# A nanobody against arginyl-tRNA synthetase

The starting design is a nanobody that lies across a helix and neighbouring strands of its target, arginyl-tRNA synthetase from Bacteroidota (possibly a single domain of it). None of these binders has been made or tested; their structures and binding effects are all predictions.

Target: MLLNISYNDIKQKKEIDKLVGKPFSIKERLKMGGIGSEKLIISSASVNIRNLLLLDNNINKCNIELRPKGIIVFFRSLLETYGLIIPYFKLKIYKGKAEEYSIYKDSFYIKVLADKKSIHKFFKKIIKNRLENILPSIDE

Starting design: QVQLVESGGGLVQAGGSLRLSCAASGFILYFGMVAWYRQAPGKEREWVAAIVIFLDLTKYADSVKGRFTISRDNAKNTVYLQMNSLKPEDTAVYYCYVEALNDYWGQGTQVTVSA

Folding the sequences together gives this model.
Amino acid sequence: MLLNISYNDIKQKKEIDKLVGKPFSIKERLKMGGIGSEKLIISSASVNIRNLLLLDNNINKCNIELRPKGIIVFFRSLLETYGLIIPYFKLKIYKGKAEEYSIYKDSFYIKVLADKKSIHKFFKKIIKNRLENILPSIDE
Amino acid sequence: QVQLVESGGGLVQAGGSLRLSCAASGFILYFGMVAWYRQAPGKEREWVAAIVIFLDLTKYADSVKGRFTISRDNAKNTVYLQMNSLKPEDTAVYYCYVEALNDYWGQGTQVTVSA
Repeated sequence: MLLNISYNDIKQKKEIDKLVGKPFSIKERLKMGGIGSEKLIISSASVNIRNLLLLDNNINKCNIELRPKGIIVFFRSLLETYGLIIPYFKLKIYKGKAEEYSIYKDSFYIKVLADKKSIHKFFKKIIKNRLENILPSIDE
Repeated sequence: QVQLVESGGGLVQAGGSLRLSCAASGFILYFGMVAWYRQAPGKEREWVAAIVIFLDLTKYADSVKGRFTISRDNAKNTVYLQMNSLKPEDTAVYYCYVEALNDYWGQGTQVTVSA
């Protein structure tokens, strides 16, 4: 679900929390070593996202926030903030031959450059958390 | 076209071992998540083990931890499931599953563990 999240809409916030869980607590964020990515450079995107990025004419960048049940990919367009809300059961991550990660939710995608070890470390955190959420091996 | 071929199933006595293979053509397993699922007669398909090769991540269902090991041979584009200390409750059809841009399932290989 691609949303304009520039405004404090309580109904929208509840909908987001239902899909990906509430934000991690301060204690959880410290234990995880942070829950947000650095600025990521977008190398390509699906048409809906690409059209929004073209309106801003410039730096194709995004950030990723971890949530208990998924992720949110944030980017800006014309001074507004958009979020692609991805629950883990809809999230697919693909690593290409180049140093690049692809993030998919149905027909939506964003591809980002992964030219730093810190970026690979963050994506490993996402994929590990996804496996813990969607695979039932947590008991025991 | 993507094709997944499982092999290595069979009949084995309890306490024995089997090694399952999942060989892929039309897709490079290194770039995806590869998982083993199993389905016993009259039961739902359940997850067993997974590997994300490019991140060197593995995960096991608690029922198989310490007994099963998932591994890969990138040159052969193949993922393996080493199953040790087999129990009758491990009897099932085992499926290879690849999650990439699309989802792919193998046809399955039967594993039967006799008492």

Numbering is sequential along each chain, without an antibody scheme. The binder's CDR1 rests against target residues Tyr94, Gly96 and Lys97. CDR2 covers the helix from Lys124 to Glu132 and reaches Lys95 and Tyr101. CDR3 touches the target's Tyr94 and Tyr104 and forms salt bridges with its Lys92 and Arg130. Each design is built on the current lead, initially this one.

## CDR2 on the helix

Against the target, the Leu57Val design is predicted to perform far worse than the current lead. The binder's Leu57 lies against Lys124, Ile127 and Lys128 of the helix, whereas the valine design has no reliable pose. Valine is shorter and branches next to the backbone, so it may not fit this surface as leucine does.

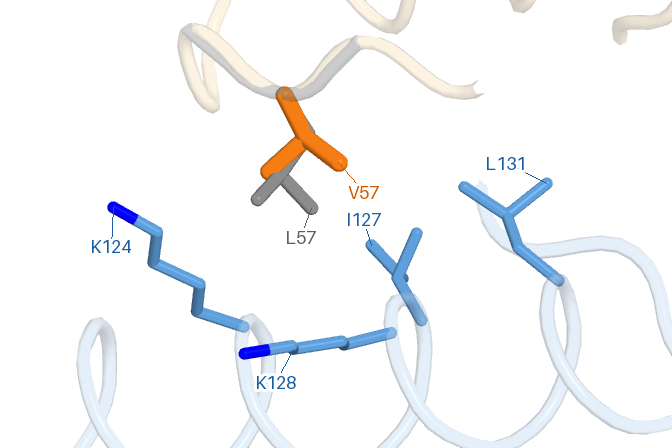
Leu57Val laid onto the earlier pose, with the old side chain gray, the new one orange, and target residues Lys124, Ile127, Lys128 and Leu131 blue. Dashes in these pictures mark polar contacts in a single prediction; the description keeps to bonds found in a majority of the models.

The predicted effect of Lys59Asp on binding is strongly negative. The binder's Lys59 forms a salt bridge with the target's Glu132, and with aspartate the complex cannot be modelled with confidence. Turning an attraction into a meeting of two acids is the likely cause.

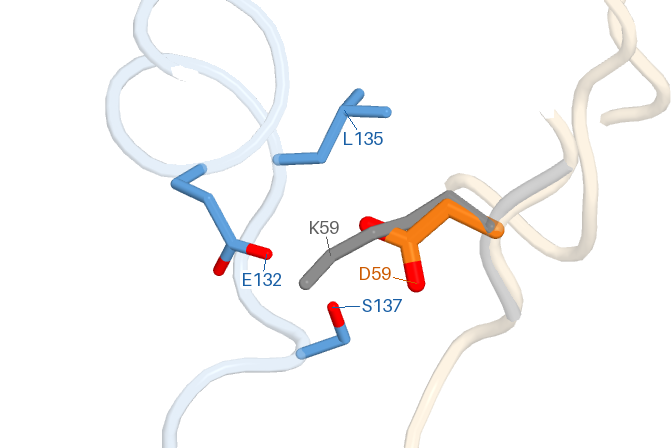
Lys59Asp laid onto the earlier pose, with target residues Glu132, Leu135 and Ser137.

## The target's strands

In terms of predicted binding, Asp103Ser is a large step backward. Asp103 in CDR3 pairs with the target's Lys92, while the serine design finds no dependable placement. Serine is polar, but perhaps too short to hold the lysine.

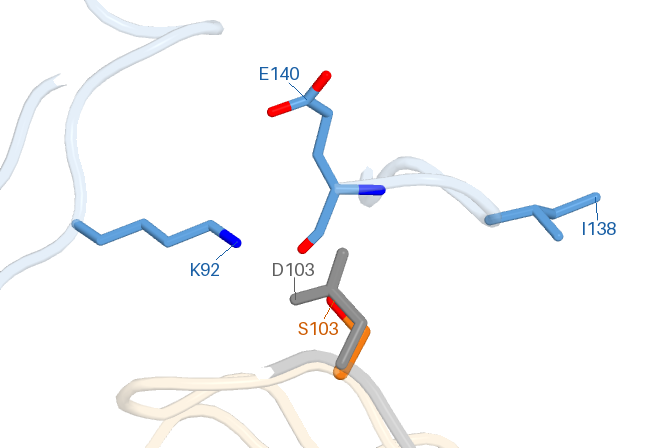
Asp103Ser with target residues Lys92, Ile138 and Glu140.

The Leu101Asp design is expected to perform on par with the current lead. The binder's Leu101 sits against the target's Tyr94 and Tyr104; aspartate only grazes Tyr94. Meanwhile the binder's Ala100 gains contact with Tyr94, and its Leu57 shifts from Ile127 to Leu131 on the helix. These adjustments may offset the loss. The starting design remains the lead.

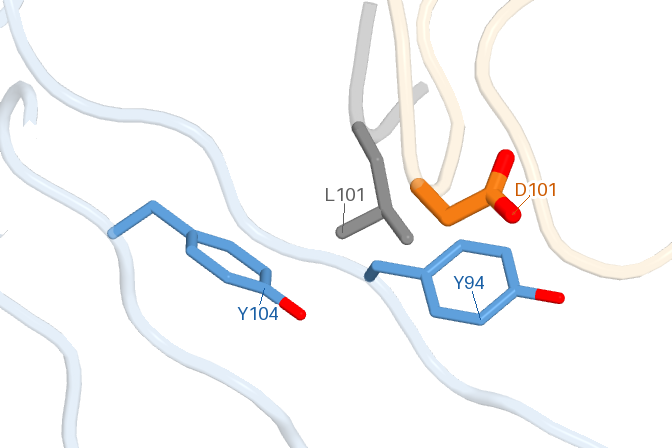
Leu101Asp with target residues Tyr94 and Tyr104.

The computed effect of Phe54Asp on binding is negative. Phe54 in CDR2 rests against the target's Lys95 and Tyr101, and the aspartate design's position is uncertain. Although an acid could pair with lysine, the ring's broad nonpolar contact appears to be worth more.

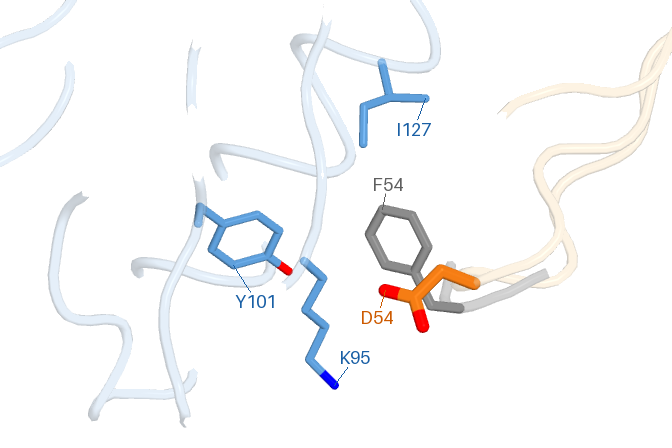
Phe54Asp with target residues Lys95, Tyr101 and Ile127.

## Around the target's Arg130

For predicted binding, Glu99Trp is a major setback. Glu99 in CDR3 forms a salt bridge with the target's Arg130, and no trustworthy pose emerges with tryptophan. The replacement removes the arginine's charged partner and may also crowd the site.

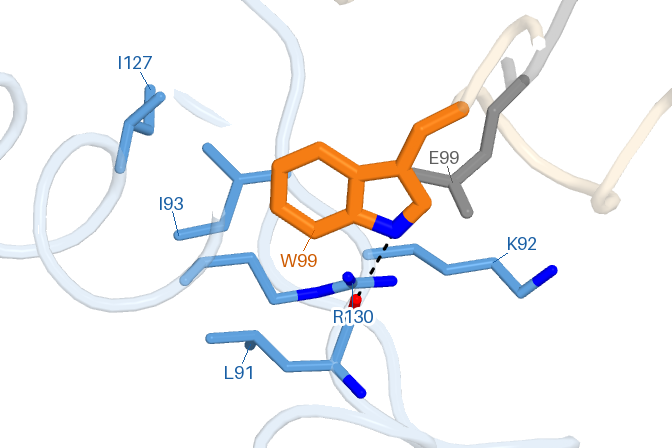
Glu99Trp with target residues Lys92, Ile93, Ile127 and Arg130.

The Met33Tyr design is predicted to fare far worse than the current lead. Met33 in CDR1 only brushes the target's Arg130 and Leu131, yet the tyrosine design has no settled placement. A rigid ring may not fit where a slender, flexible chain does.

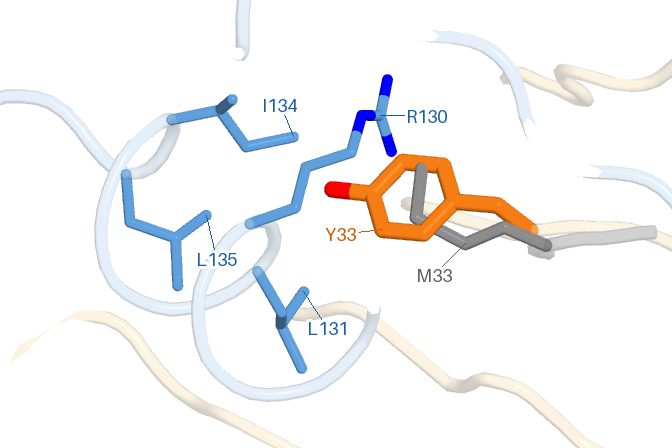
Met33Tyr with target residues Arg130, Leu131, Ile134 and Leu135.

## The binder's loops along strand and helix

Together, Phe31Gln, Leu55Trp and Asp103Trp have a strongly negative predicted effect. In the lead, Phe31 lies against the target's Tyr94, Gly96 and Lys97. Leu55 touches its Lys124 and Ile127, with a backbone hydrogen bond to Lys124, and Asp103 pairs with its Lys92. The new design cannot be placed reliably, and with all three loops changed, no single replacement can be blamed.

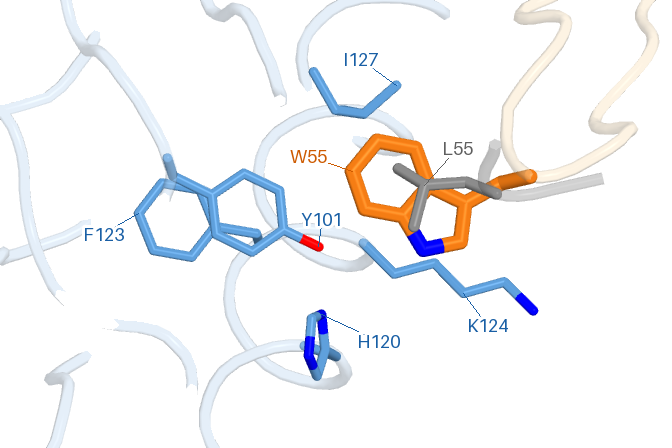
Leu55Trp with target residues Tyr101, Phe123, Lys124 and Ile127.

In terms of predicted binding, Asp103Asn is an improvement over the current lead. The salt bridge to the target's Lys92 becomes a hydrogen bond. The binder's Ala100 also gains a backbone hydrogen bond to Lys92, while its Leu101 loses contact with the target's Tyr104. Read alongside the serine design, this suggests that position 103 needs a polar group with aspartate's reach, but not its charge. Asn103 is carried forward.

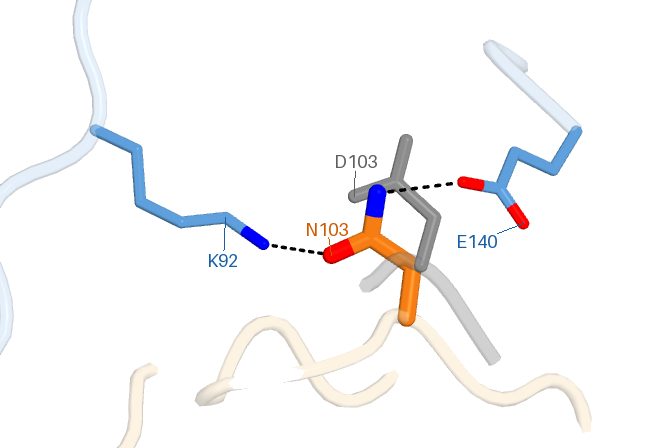
Asp103Asn with target residues Lys92 and Glu140.

The design combining Phe31Arg, Ala100Lys and Leu101Ile is expected to perform better than the current lead. Where Phe31 lies along the target's Tyr94 to Lys97, Arg31 touches Lys97, makes a backbone-to-backbone hydrogen bond with Lys95 and bonds to the backbone of Gly96. Positions 100 and 101 keep their backbone hydrogen bonds to the target's Lys92 and add others to Tyr94. Lys100 now leans on that tyrosine, while Ile101 trades leucine's contact with it for one with the target's Tyr104.

Elsewhere, the binder's Phe27, Met33 and Glu44 gain contacts with the target's Tyr94, Arg130 and Ser137 respectively, and its Trp47 loses packing against Leu135 and Pro136. The richer hydrogen bonding may explain the gain, but the credit cannot be divided. All three replacements enter the lead.

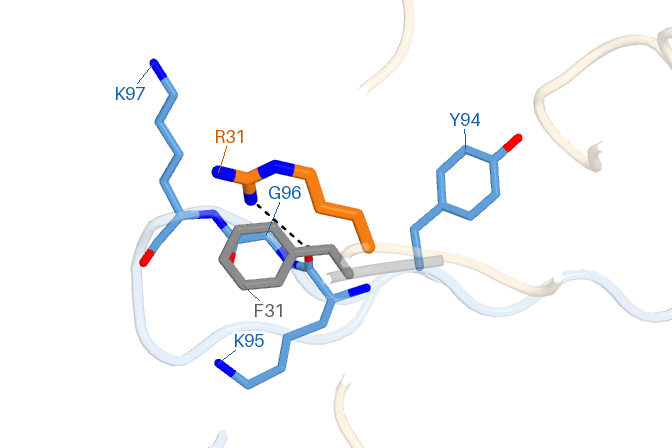
Phe31Arg with target residues Tyr94, Lys95, Gly96 and Lys97.

## CDR1 and the adjoining CDR3

The modelled effect of Glu99Lys on binding is sharply negative. In the lead, the binder's Glu99 touches the target's Lys92, makes a backbone hydrogen bond to Tyr94 and pairs with Arg130. The lysine design yields no credible pose, plausibly because it brings a positive charge near two others. Both replacements at position 99 thus point to a need for the acid.

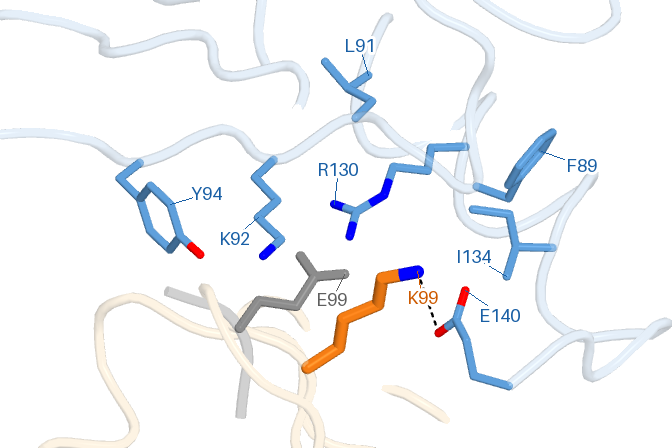
Glu99Lys with target residues Lys92, Tyr94, Arg130 and Glu140.

In predicted binding, Tyr30Ser falls far behind the current lead. Neither side chain keeps steady contact with the target, so direct contacts do not explain this. The binder's Phe27 and Met33 lose their hold on the target's Tyr94 and Arg130, its Arg45 loses a backbone bond to Ile138, and its Arg31 comes near the like-charged Lys97. Its Phe54 and Leu55 do gain contacts. Tyr30 may help shape CDR1.

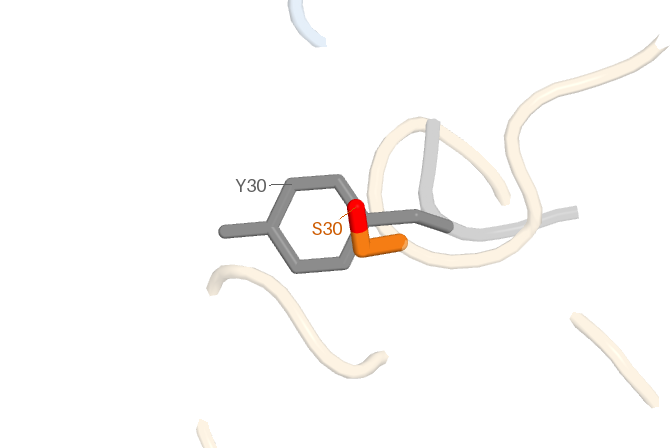
Tyr30Ser, with no target residue close enough to be drawn.

Against the target, the Met33Leu design is predicted to perform far worse than the current lead. The binder's Met33 now rests against the target's Arg130, whereas leucine only skims Arg130 and Leu131. Framework residues Glu44, Arg45 and Trp47 lose hydrogen bonds to the target's Pro136 to Ile138 loop, although the binder's Leu55 gains one to Lys124. As with tyrosine, the inference is that methionine's unbranched flexibility matters.

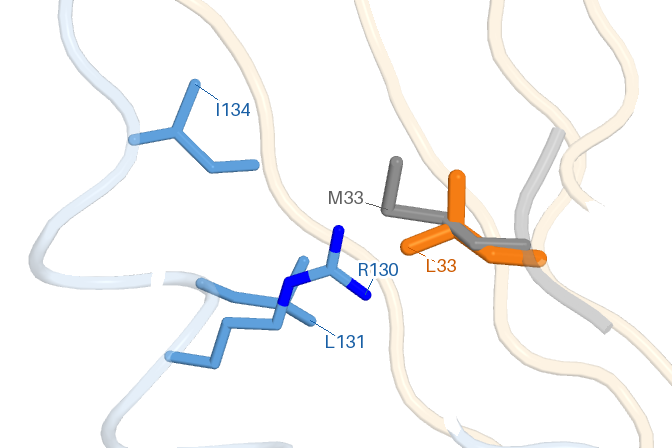
Met33Leu with target residues Arg130, Leu131 and Ile134.

The combined effect of Gly32Ser, Leu57Ile and Asn102Tyr is computed to be strongly negative. Ser32 loses glycine's faint contact with the target's Ile93 and Tyr94, while Tyr102, like asparagine, only grazes its Lys92. Ile57 stays on the helix at Lys124 and Lys128 but exchanges Leu131 for Ile127. The binder's Phe27, Met33 and Glu44 lose contacts, and its Phe54 gains one. Isoleucine branches early, as valine does, but this design cannot isolate its effect.

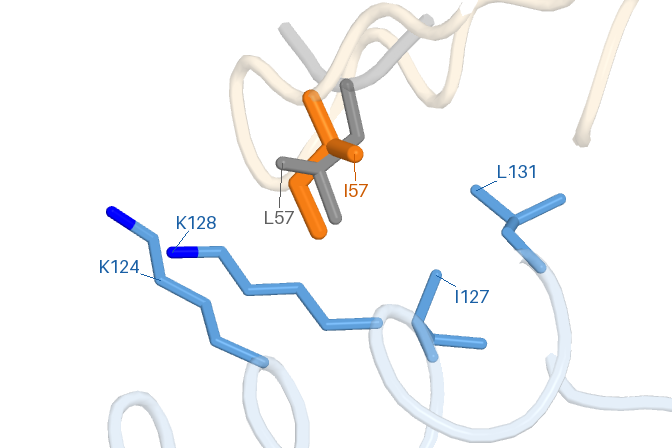
Leu57Ile with target residues Lys124, Ile127, Lys128 and Leu131.

In terms of predicted binding, Phe27Tyr is a large improvement over the current lead. Both rings sit against the target's Tyr94. The binder's Met33 and Lys100 gain contacts with the target's Leu131 and Tyr104, while its Phe54 leaves Ile127 and Lys100 loses a backbone bond to Lys92. The added hydroxyl shows no hydrogen bond to the target, so the contacts do not readily explain a gain this large. Tyr27 is kept.

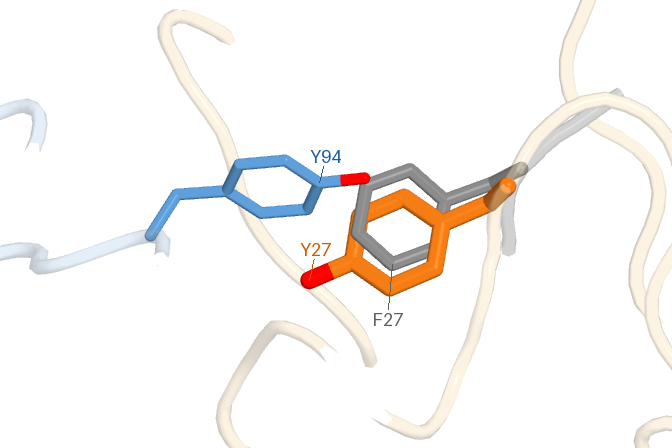
Phe27Tyr with target residue Tyr94.

## The interface as a whole

The best design carries Phe27Tyr, Phe31Arg, Ala100Lys, Leu101Ile and Asp103Asn. It is predicted to bind far better than the start, with a confidently modelled interface.

Final design: QVQLVESGGGLVQAGGSLRLSCAASGYILYRGMVAWYRQAPGKEREWVAAIVIFLDLTKYADSVKGRFTISRDNAKNTVYLQMNSLKPEDTAVYYCYVEKINNYWGQGTQVTVSA

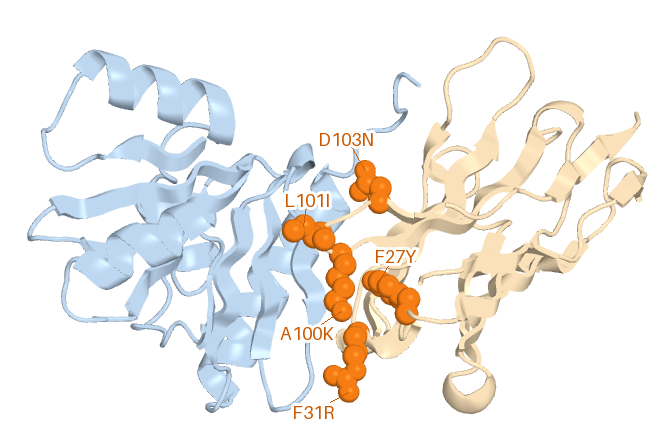
The whole final complex, with the target pale blue, the binder pale orange and side chains that differ from the start as orange spheres.

Along the target's strands, the predictions favor tyrosine at binder position 27 against Tyr94, an aromatic ring at 54 against Lys95 and Tyr101, and asparagine at 103 facing Lys92. Arg31, Lys100 and Ile101 are favored as a set, although position 101 tolerates aspartate in the starting design.

On the helix, they favor Glu99 opposite the target's Arg130 and Lys59 opposite its Glu132, with flexible Met33 and nonpolar Leu57 alongside. The binder's Val52 and Leu55 add nonpolar contact, and its framework residues Tyr37, Glu44, Arg45, Trp47 and Trp105 meet the target's loop from Ile134 to Ile138, though none of these is varied alone.

The predictions argue against reversing the charge at binder position 59 or 99, placing a bulky ring at 33 or 99, branching the chain at 33, and shortening the side chain at 57 or 103. They also favor keeping the binder's Tyr30, even though it has no steady contact with the target.